# Side-chain preferences of a nanobody against a fungal CENP-V/GFA domain

The target is a CENP-V/GFA domain-containing protein from the leotiomyceta group of fungi. Its site combines strands bearing mostly nonpolar side chains with several loops and the C-terminal tail.

Target sequence: MSEGGCFCGAHFVIAPIARRHTITTSMHTLLPTNIPQITGSTYSTNIVVPGDGFSVTQGTPKTYAKKADSGSEITSYFCGDCGTTLFRSTPSFGDAKIIKVGVMDNAEKAFADAKPAVELFAKDRVSWVGAAEGAEQKQAMS

Starting nanobody (VHH): QVQLVESGGGLVQAEGSLRLSCLVSGDSFEFAPKGWYRQAPGKQREFVARIYIFDQTKYADSVRGRFTISKDNSKKTLYLQMGSLQPEDTAVYYCRLEDDGDYWGQGTQVTVSS

Predicted starting complex, target first:
């Protein structure tokens, strides 16, 4: 199990180590995904894990739900004290949790191990950010 | 380009079993929800079963306990194991990849005789 939490330490999560996918999601300027507003970045790097074995072990995250372009509802789970987005969920991924890599403990190792297998919303990638080598490139969610 | 090709349909006696396969070409297979739908003559297409990225499944009430959806990511193949078949299960069965492109196969006929 891997552990992580928010910036202020009010929330902890655990996530399974096995059976995960690393994805990046490029900026989507015609928001429903809100990646620039959530991350302050041109993309986010995420670990997608089974809901089985994921849990919030300390704290009660606040939630915010919004419909994506696909019509699916996307729910963000964040710390109400420091603003860290911990993870998101969407019905189209079933019970899977989409964890922000940056919330995992030992962030340098977490990012080094998080080379993406898939990049989503590649159509919206800003011109000065290159595609990740070896990652499958998807125009939107697929 | 994503293509879906169903196989395994046919004629089967009531209470029999049949296994459908759906081969998906392209790179989207692993992440998208994928499933089976069916359309009987004169009826609207209806949901049968869906499987998600980590094998969570959903079933229509009419098939729960009798049908099993599964997948093999290495073969990019979606399966529907149909047991305890009844004449009411007679339909064209379609596989579907439920991404932003929303892809469907051409369908395979399943006929259950009494």
């Amino acid at each position: 199990m891997s552990e992580g939490g928010c910036f202020c330490g009010a929330h902890f999560v655990i996530a399974p180590i096995a059976r995960r996918h690393t994805i990046t999601t490029s900026m989507h300027t015609l928001l429903p995904t809100n990646i620039p507003q959530i991350t302050g970045s041109t993309y986010s790097t995420n670990i997608v894990v089974p809901g089985d074995g994921f849990s919030v072990t300390q704290g009660t995250p606040k939630t915010y739900a919004k419909k994506a372009d696909s019509g699916s509802e996307i729910t963000s789970y964040f710390c109400g004290d420091c603003g860290t987005t911990l993870f998101r969920s969407t019905p189209s991924f079933g019970d899977a949790k989409i964890i922000k890599v940056g919330v995992m403990d030992n962030a340098e190792k977490a990012f080094a191990d998080a080379k993406p297998a898939v990049e989503l919303f590649a159509k919206d990638r800003v011109s000065w950010v290159g595609a990740a080598e070896g990652a499958e490139q998807k125009q939107a969610m697929s | 380009q994503v293509q879906l090709v169903e196989s395994g349909g046919g004629l089967v006696q009531a209470e029999g079993s049949l296994r459908l396969s759906c081969l998906v070409s392209g790179d989207s297979f692993e992440f998208a929800p994928k499933g089976w739908y069916r359309q009987a003559p004169g009826k609207q297409r209806e949901f049968v079963a869906r499987i998600y990225i980590f094998d969570q499944t959903k079933y229509a009430d009419s098939v729960r306990g009798r049908f099993t959806i599964s997948k093999d990511n290495s073969k990019k193949t979606l399966y529907l194991q149909m047991g305890s078949l009844q004449p009411e299960d007679t339909a064209v069965y379609y596989c579907r990849l439920e991404d932003d492109g929303d892809y469907w196969g051409q369908g395979t006929q399943v006929t259950v005789s009494s």

All structures and outcomes here come from computational scoring of the interface, not from experiment. Residues are numbered sequentially along each chain, without an antibody numbering scheme.

In the starting model, the binder's CDR1 places Phe31 on target Val118 and hydrogen-bonds the backbone of Asp27 to target Lys138. CDR2 lays Tyr52, Phe54 and Gln56 along the target loop from Ser92 to Ala96, while CDR3 reaches the tail through Asp99. Swaps always refer to the binder.

## The three CDRs across the site

The first candidate, E30Y/I53L/D100H, is inferior to the starting design by the score. Glu30 has no stable contact to lose, Ile53 only grazes the target, and Asp100 brushes target Ala140 and Met141. The variant cannot be placed reliably, which these sparse contacts do not explain.

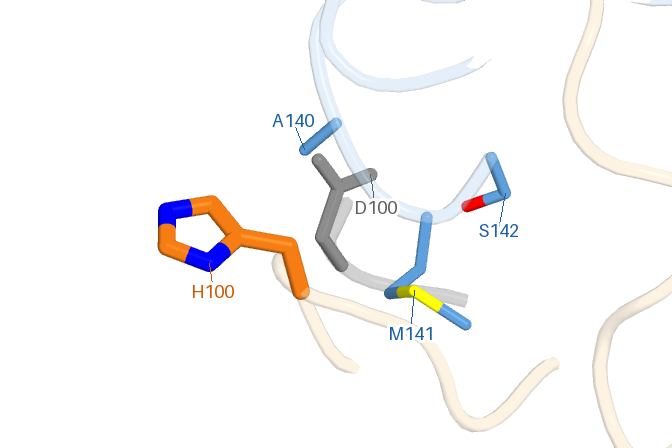
D100H beside target Ala140, Met141 and Ser142, with the old side chain in gray, the new one in orange and target residues in blue. Each close-up shows one of several predicted models, with close polar atoms joined by dashes; a bond that most other predictions lack is treated as absent in the text.

Q56Y, in CDR2, also scores as inferior. Gln56 rests on target Gly94 and Asp95 and hydrogen-bonds to the Asp95 backbone, whereas tyrosine yields no dependable pose. A rigid ring is probably a poor substitute for a flexible polar arm here.

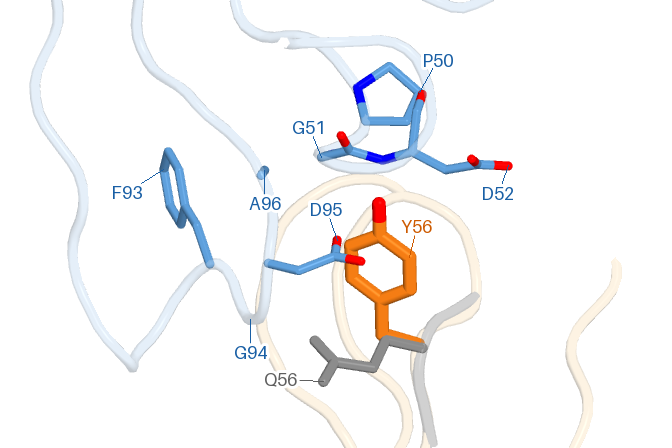
Q56Y laid onto the earlier design's pose, near target Pro50, Gly94 and Asp95.

With F54W/D55E/Q56K, the candidate is far inferior by the score. Asp55 has no lasting contact, but Phe54 fills a patch formed by target Arg20, His21, Val48, Val49, Pro50 and Ala96. Tryptophan may crowd it, and lysine may not reproduce the Gln56 hydrogen bond, though the binding mode is too uncertain to tell.

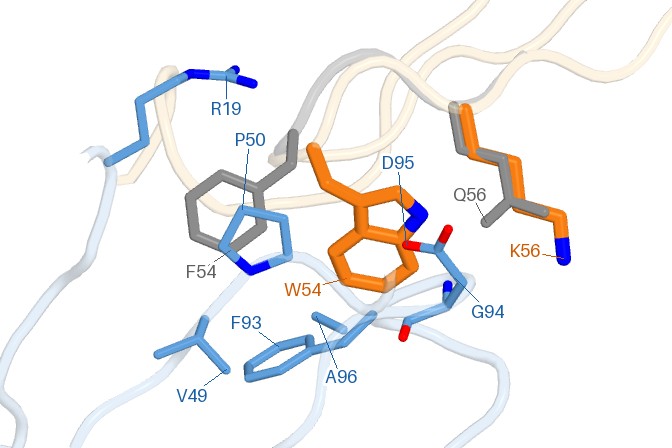
F54W and Q56K laid onto the earlier design's pose, near target Arg19, Val49, Pro50 and Asp95.

D27E/Y52R is likewise far inferior. The first swap lengthens an acid already close to target Glu136, and the second replaces a ring lying on target Ser92, Phe93 and Gly94 with a charged chain. No convincing pose emerges, and losing that flat packing surface is one plausible cause.

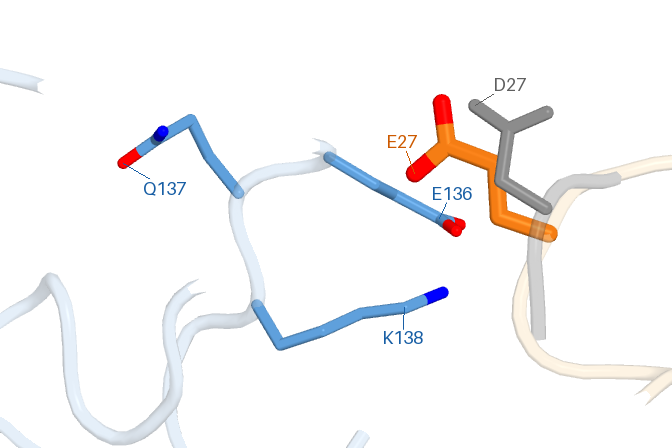
D27E laid onto the earlier design's pose, near target Glu136, Gln137 and Lys138.

## CDR2, CDR3 and the target's loops

The score rates F54L/D100S/G101N superior, making it the best design so far. Leu54 keeps target His21, Val48, Val49 and Pro50 but releases Arg20 and Ala96. In CDR3, Ser100 settles against target Ser70, Asn101 stays as detached as the glycine it replaces, and Asp99 loses its hydrogen bond to target Ser142. An aliphatic chain may suit the valine-lined patch, although the three swaps share the credit.

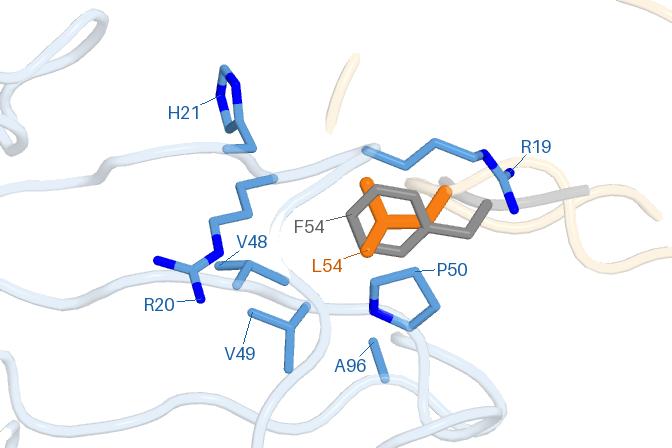
F54L among target His21, Val48, Val49 and Pro50.

I53L/S100D is comparable by the score and is not kept. Leucine meets target Phe93 just as isoleucine does, and Asp100 adds a hydrogen bond to target Ser70. Neither position appears very sensitive to these swaps.

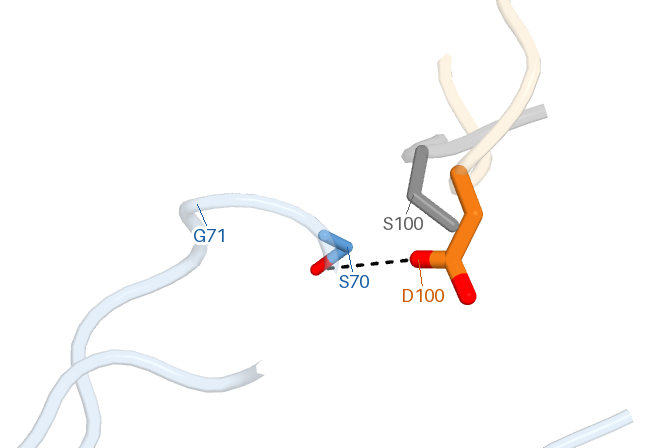
S100D beside target Ser70 and Gly71.

Q56E/T57A proves superior and becomes the best design so far. Glu56 preserves the hydrogen bond to the backbone of target Asp95, but no longer packs against Gly94 and brings its charge near the Asp95 side chain. Position 57 has no persistent contact before or after. The contacts leave the gain unexplained, though glutamate does retain the reach of glutamine.

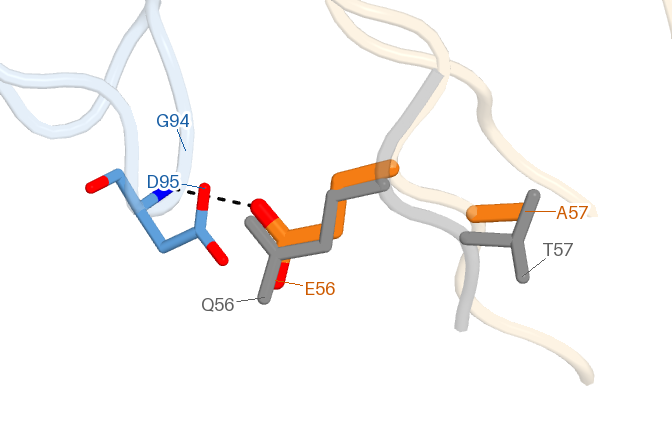
Q56E and T57A beside target Gly94 and Asp95.

## CDR1, CDR2 and the nonpolar strands

Against this new reference, S28T/L54F is inferior by the score. Ser28 hydrogen-bonds to target Ser142, whereas threonine merely rests against it. Phe54 covers more of the target than leucine, but the backbone hydrogen bond that Leu54 now makes to target Arg19 disappears. Binder Phe31 also leaves target Leu120, and Ser100 leaves target Ser70, so broader local packing comes with losses elsewhere.

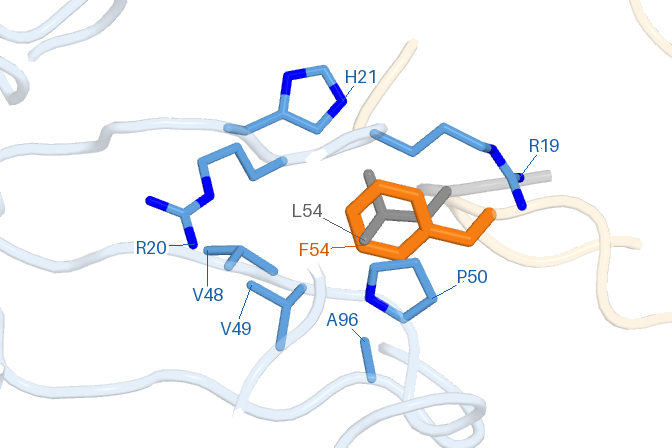
L54F among target Arg19, Arg20, His21, Val48 and Pro50.

An inferior score also follows Y52F/L54F. Phe52 covers the same three target residues as tyrosine, Phe54 keeps the Arg19 bond this time, and binder Ile53 gains target His21. Yet Phe31 again loses target Leu120, suggesting that a ring at position 54 may alter how CDR1 sits.

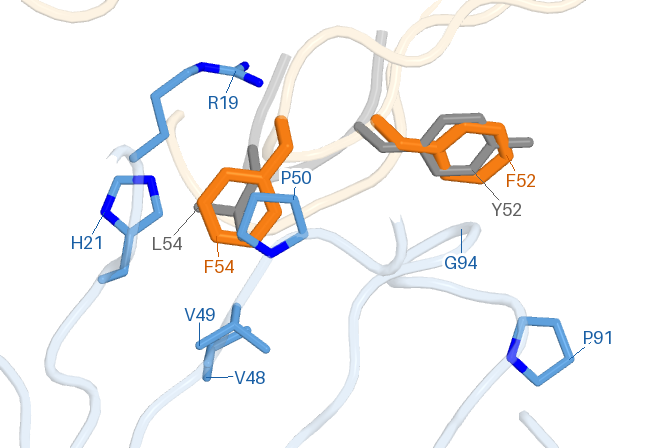
L54F and Y52F near target Val48, Pro50, Pro91 and Gly94.

F31Y/Y52F, which moves a hydroxyl from one ring to another, is inferior too. In the best design so far, Phe31 contacts target His21, Ile23, Phe93, Val118, Leu120 and Lys138. Tyr31 adds a hydrogen bond to His21 and loses Lys138, while the contacts at position 52 are unchanged. A hydroxyl may be costly in this largely nonpolar hollow, but Y52F, shared with the previous candidate, could equally be responsible.

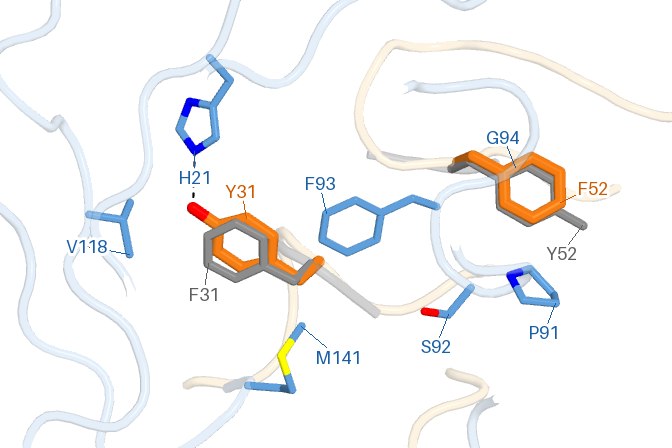
F31Y and Y52F near target His21, Ser92, Phe93 and Val118.

## The Ser92–Ala96 loop and the C-terminal tail

By the score, E56T/D99W is far inferior. Trp99 packs against target Met141, where aspartate only skimmed Ser142, and binder Asp27 gains contact with Ser142. Thr56, however, hardly reaches target Arg19 or Asp95 and forfeits the hydrogen bond. Threonine is probably too short, and the new tail contacts do not rescue the candidate.

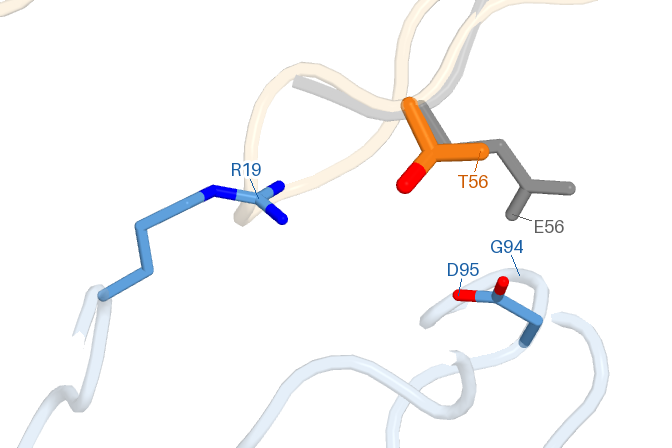
E56T near target Arg19, Gly94 and Asp95.

D27S/Y52L is far inferior as well, and its placement is unresolved. Asp27 bonds to target Lys138 through its backbone, which serine could in principle also do. Suspicion therefore leans toward Leu52, whose branched chain lacks a flat face to lay on the target's Ser92–Gly94 stretch.

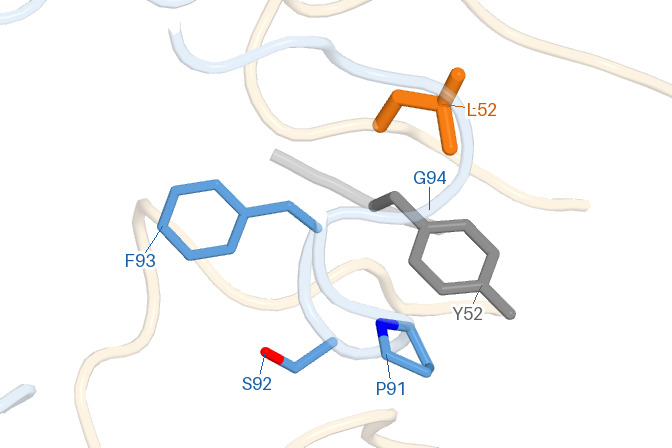
Y52L beside target Pro91, Ser92, Phe93 and Gly94.

The score again falls to a far inferior level with D27Y/S28H/E56N. Two rings replace the small CDR1 residues that bond to target Lys138 and Ser142, and asparagine shortens the arm reaching target Asp95. With no trustworthy pose, any of the three could be at fault.

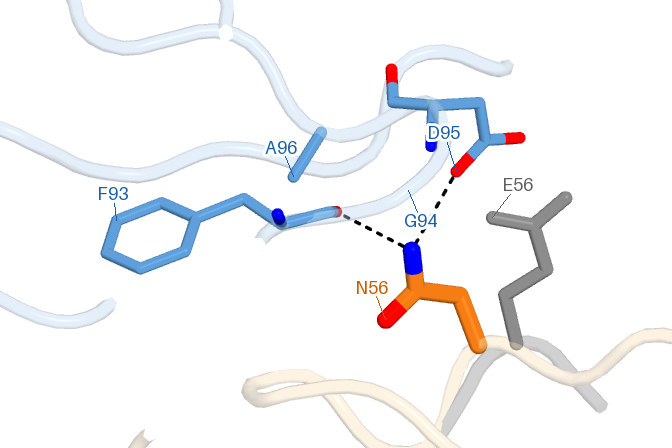
E56N beside target Phe93, Gly94, Asp95 and Ala96.

D27E/S28P/E30Y scores as inferior. Glu27 trades the backbone bond to target Lys138 for a salt bridge and touches Ser142, but approaches the like charge of Glu136. Tyr30 keeps the hydrogen bond Glu30 now makes to target His21 while shedding a charge near Glu136, and binder Phe31 gains target Met141. Pro28 cannot keep serine's bond to Ser142, and this loss, or a stiffer loop, may outweigh the additions.

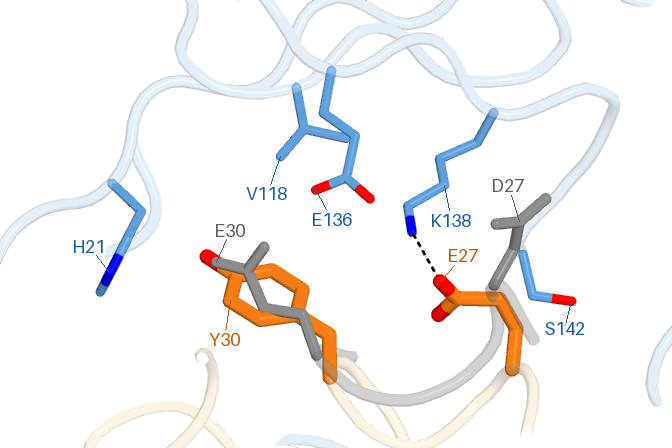
D27E and E30Y near target His21, Glu136, Lys138 and Ser142.

## The surfaces around target His21

The candidate E30A/F31E/L54F is far inferior by the score. Ala30 loses the bond to target His21. Glu31 bonds to His21 and forms a salt bridge with Lys138, but abandons Ile23, Phe93, Val118 and Leu120. Phe54 again widens its own contacts, while binder Ser28 loses its hydrogen bond and Ile53 and Ser100 lose their packing. Uncovering the nonpolar hollow is likely the main cost.

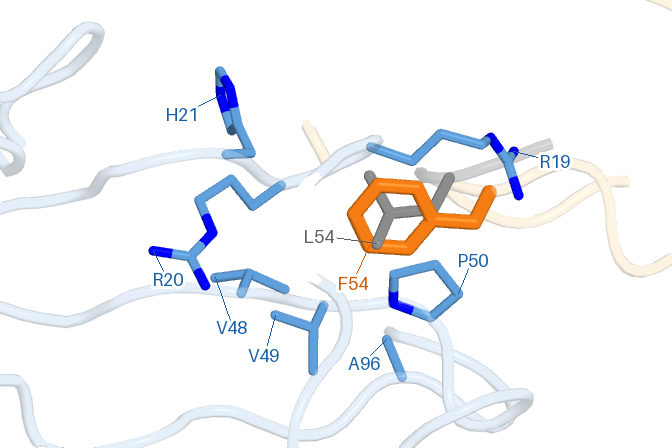
L54F near target Arg19, Arg20, Val48, Val49, Pro50 and Ala96.

Y52S/E56S also comes out far inferior, with no well-defined pose. It removes both the ring on target Ser92, Phe93 and Gly94 and the arm extending to Asp95. Two serines probably offer this loop too little to hold.

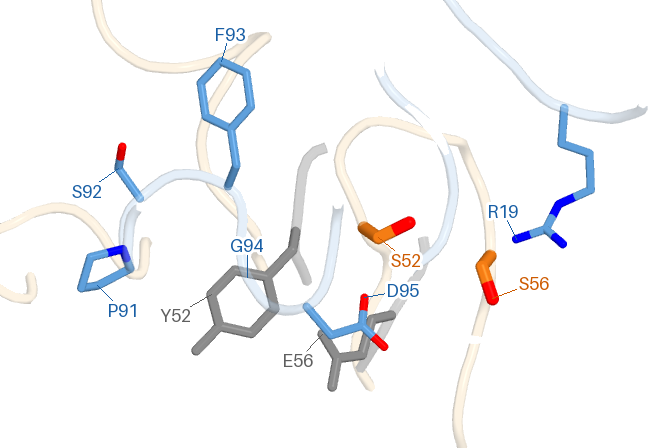
Y52S and E56S near target Ser92, Phe93, Gly94 and Asp95.

L54M is superior by the score and is carried forward. Methionine retains leucine's backbone bond to target Arg19 and its packing on Val48, Val49 and Pro50, and adds Arg20 and Ala96, although binder Ser100 leaves target Ser70. As a lone swap, it accounts for the gain. Its flexible, unbranched chain plausibly offers the reach of phenylalanine without the rigid bulk of a ring.

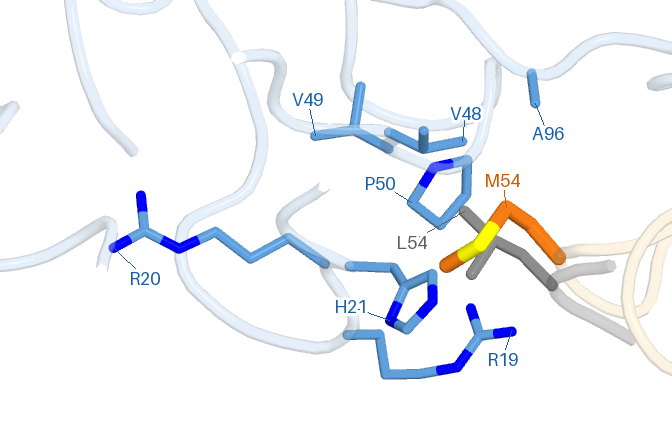
L54M among target Arg19, Arg20, Val48, Val49, Pro50 and Ala96.

## What the site asks of a binder

The best design overall carries F54M/Q56E/T57A/D100S/G101N. It is far superior to the start by the score, with a moderately confident predicted interface.

Final sequence: QVQLVESGGGLVQAEGSLRLSCLVSGDSFEFAPKGWYRQAPGKQREFVARIYIMDEAKYADSVRGRFTISKDNSKKTLYLQMGSLQPEDTAVYYCRLEDSNDYWGQGTQVTVSS

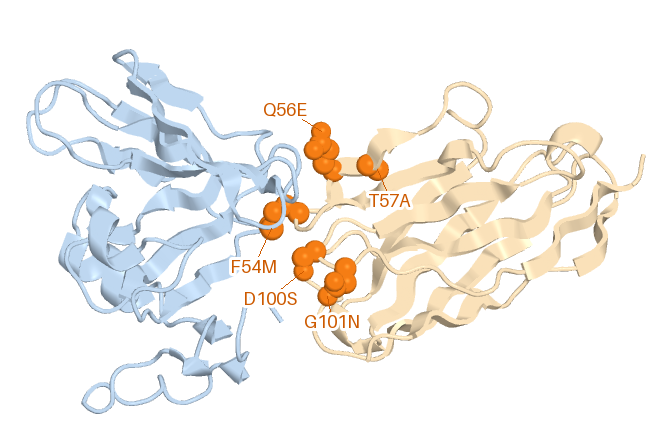
The whole final complex, with the target in pale blue, the binder in pale orange and side chains that differ from the start as orange spheres.

The predictions favor an interface carried by CDR1 and CDR2, with CDR3 making no steady contact in the final model. They favor three packing anchors on the binder: phenylalanine at 31 in the hollow around target Val118 and Leu120, tyrosine at 52 on Ser92–Gly94, and a flexible nonpolar chain at 54, preferably methionine, over Val48–Pro50. Binder Pro33 and Ile53 add support on target Ser92 and Phe93.

Polar contacts border these anchors. The binder's Asp27 backbone bonds to target Lys138, Ser28 to Ser142 and Glu30 to His21, while Asp55 forms a salt bridge with Arg19. Position 56 appears to need the length and hydrogen-bonding tip of glutamate or glutamine to reach the target's Asp95 backbone.

The predictions disfavor a ring at 56 and, with less certainty because those swaps came in groups, short chains or lysine at 56, nonaromatic residues at 52, rings at 54, a charge at 31 and loss of Ser28. In these models, an added salt bridge or broader local packing is not enough when established contacts are given up.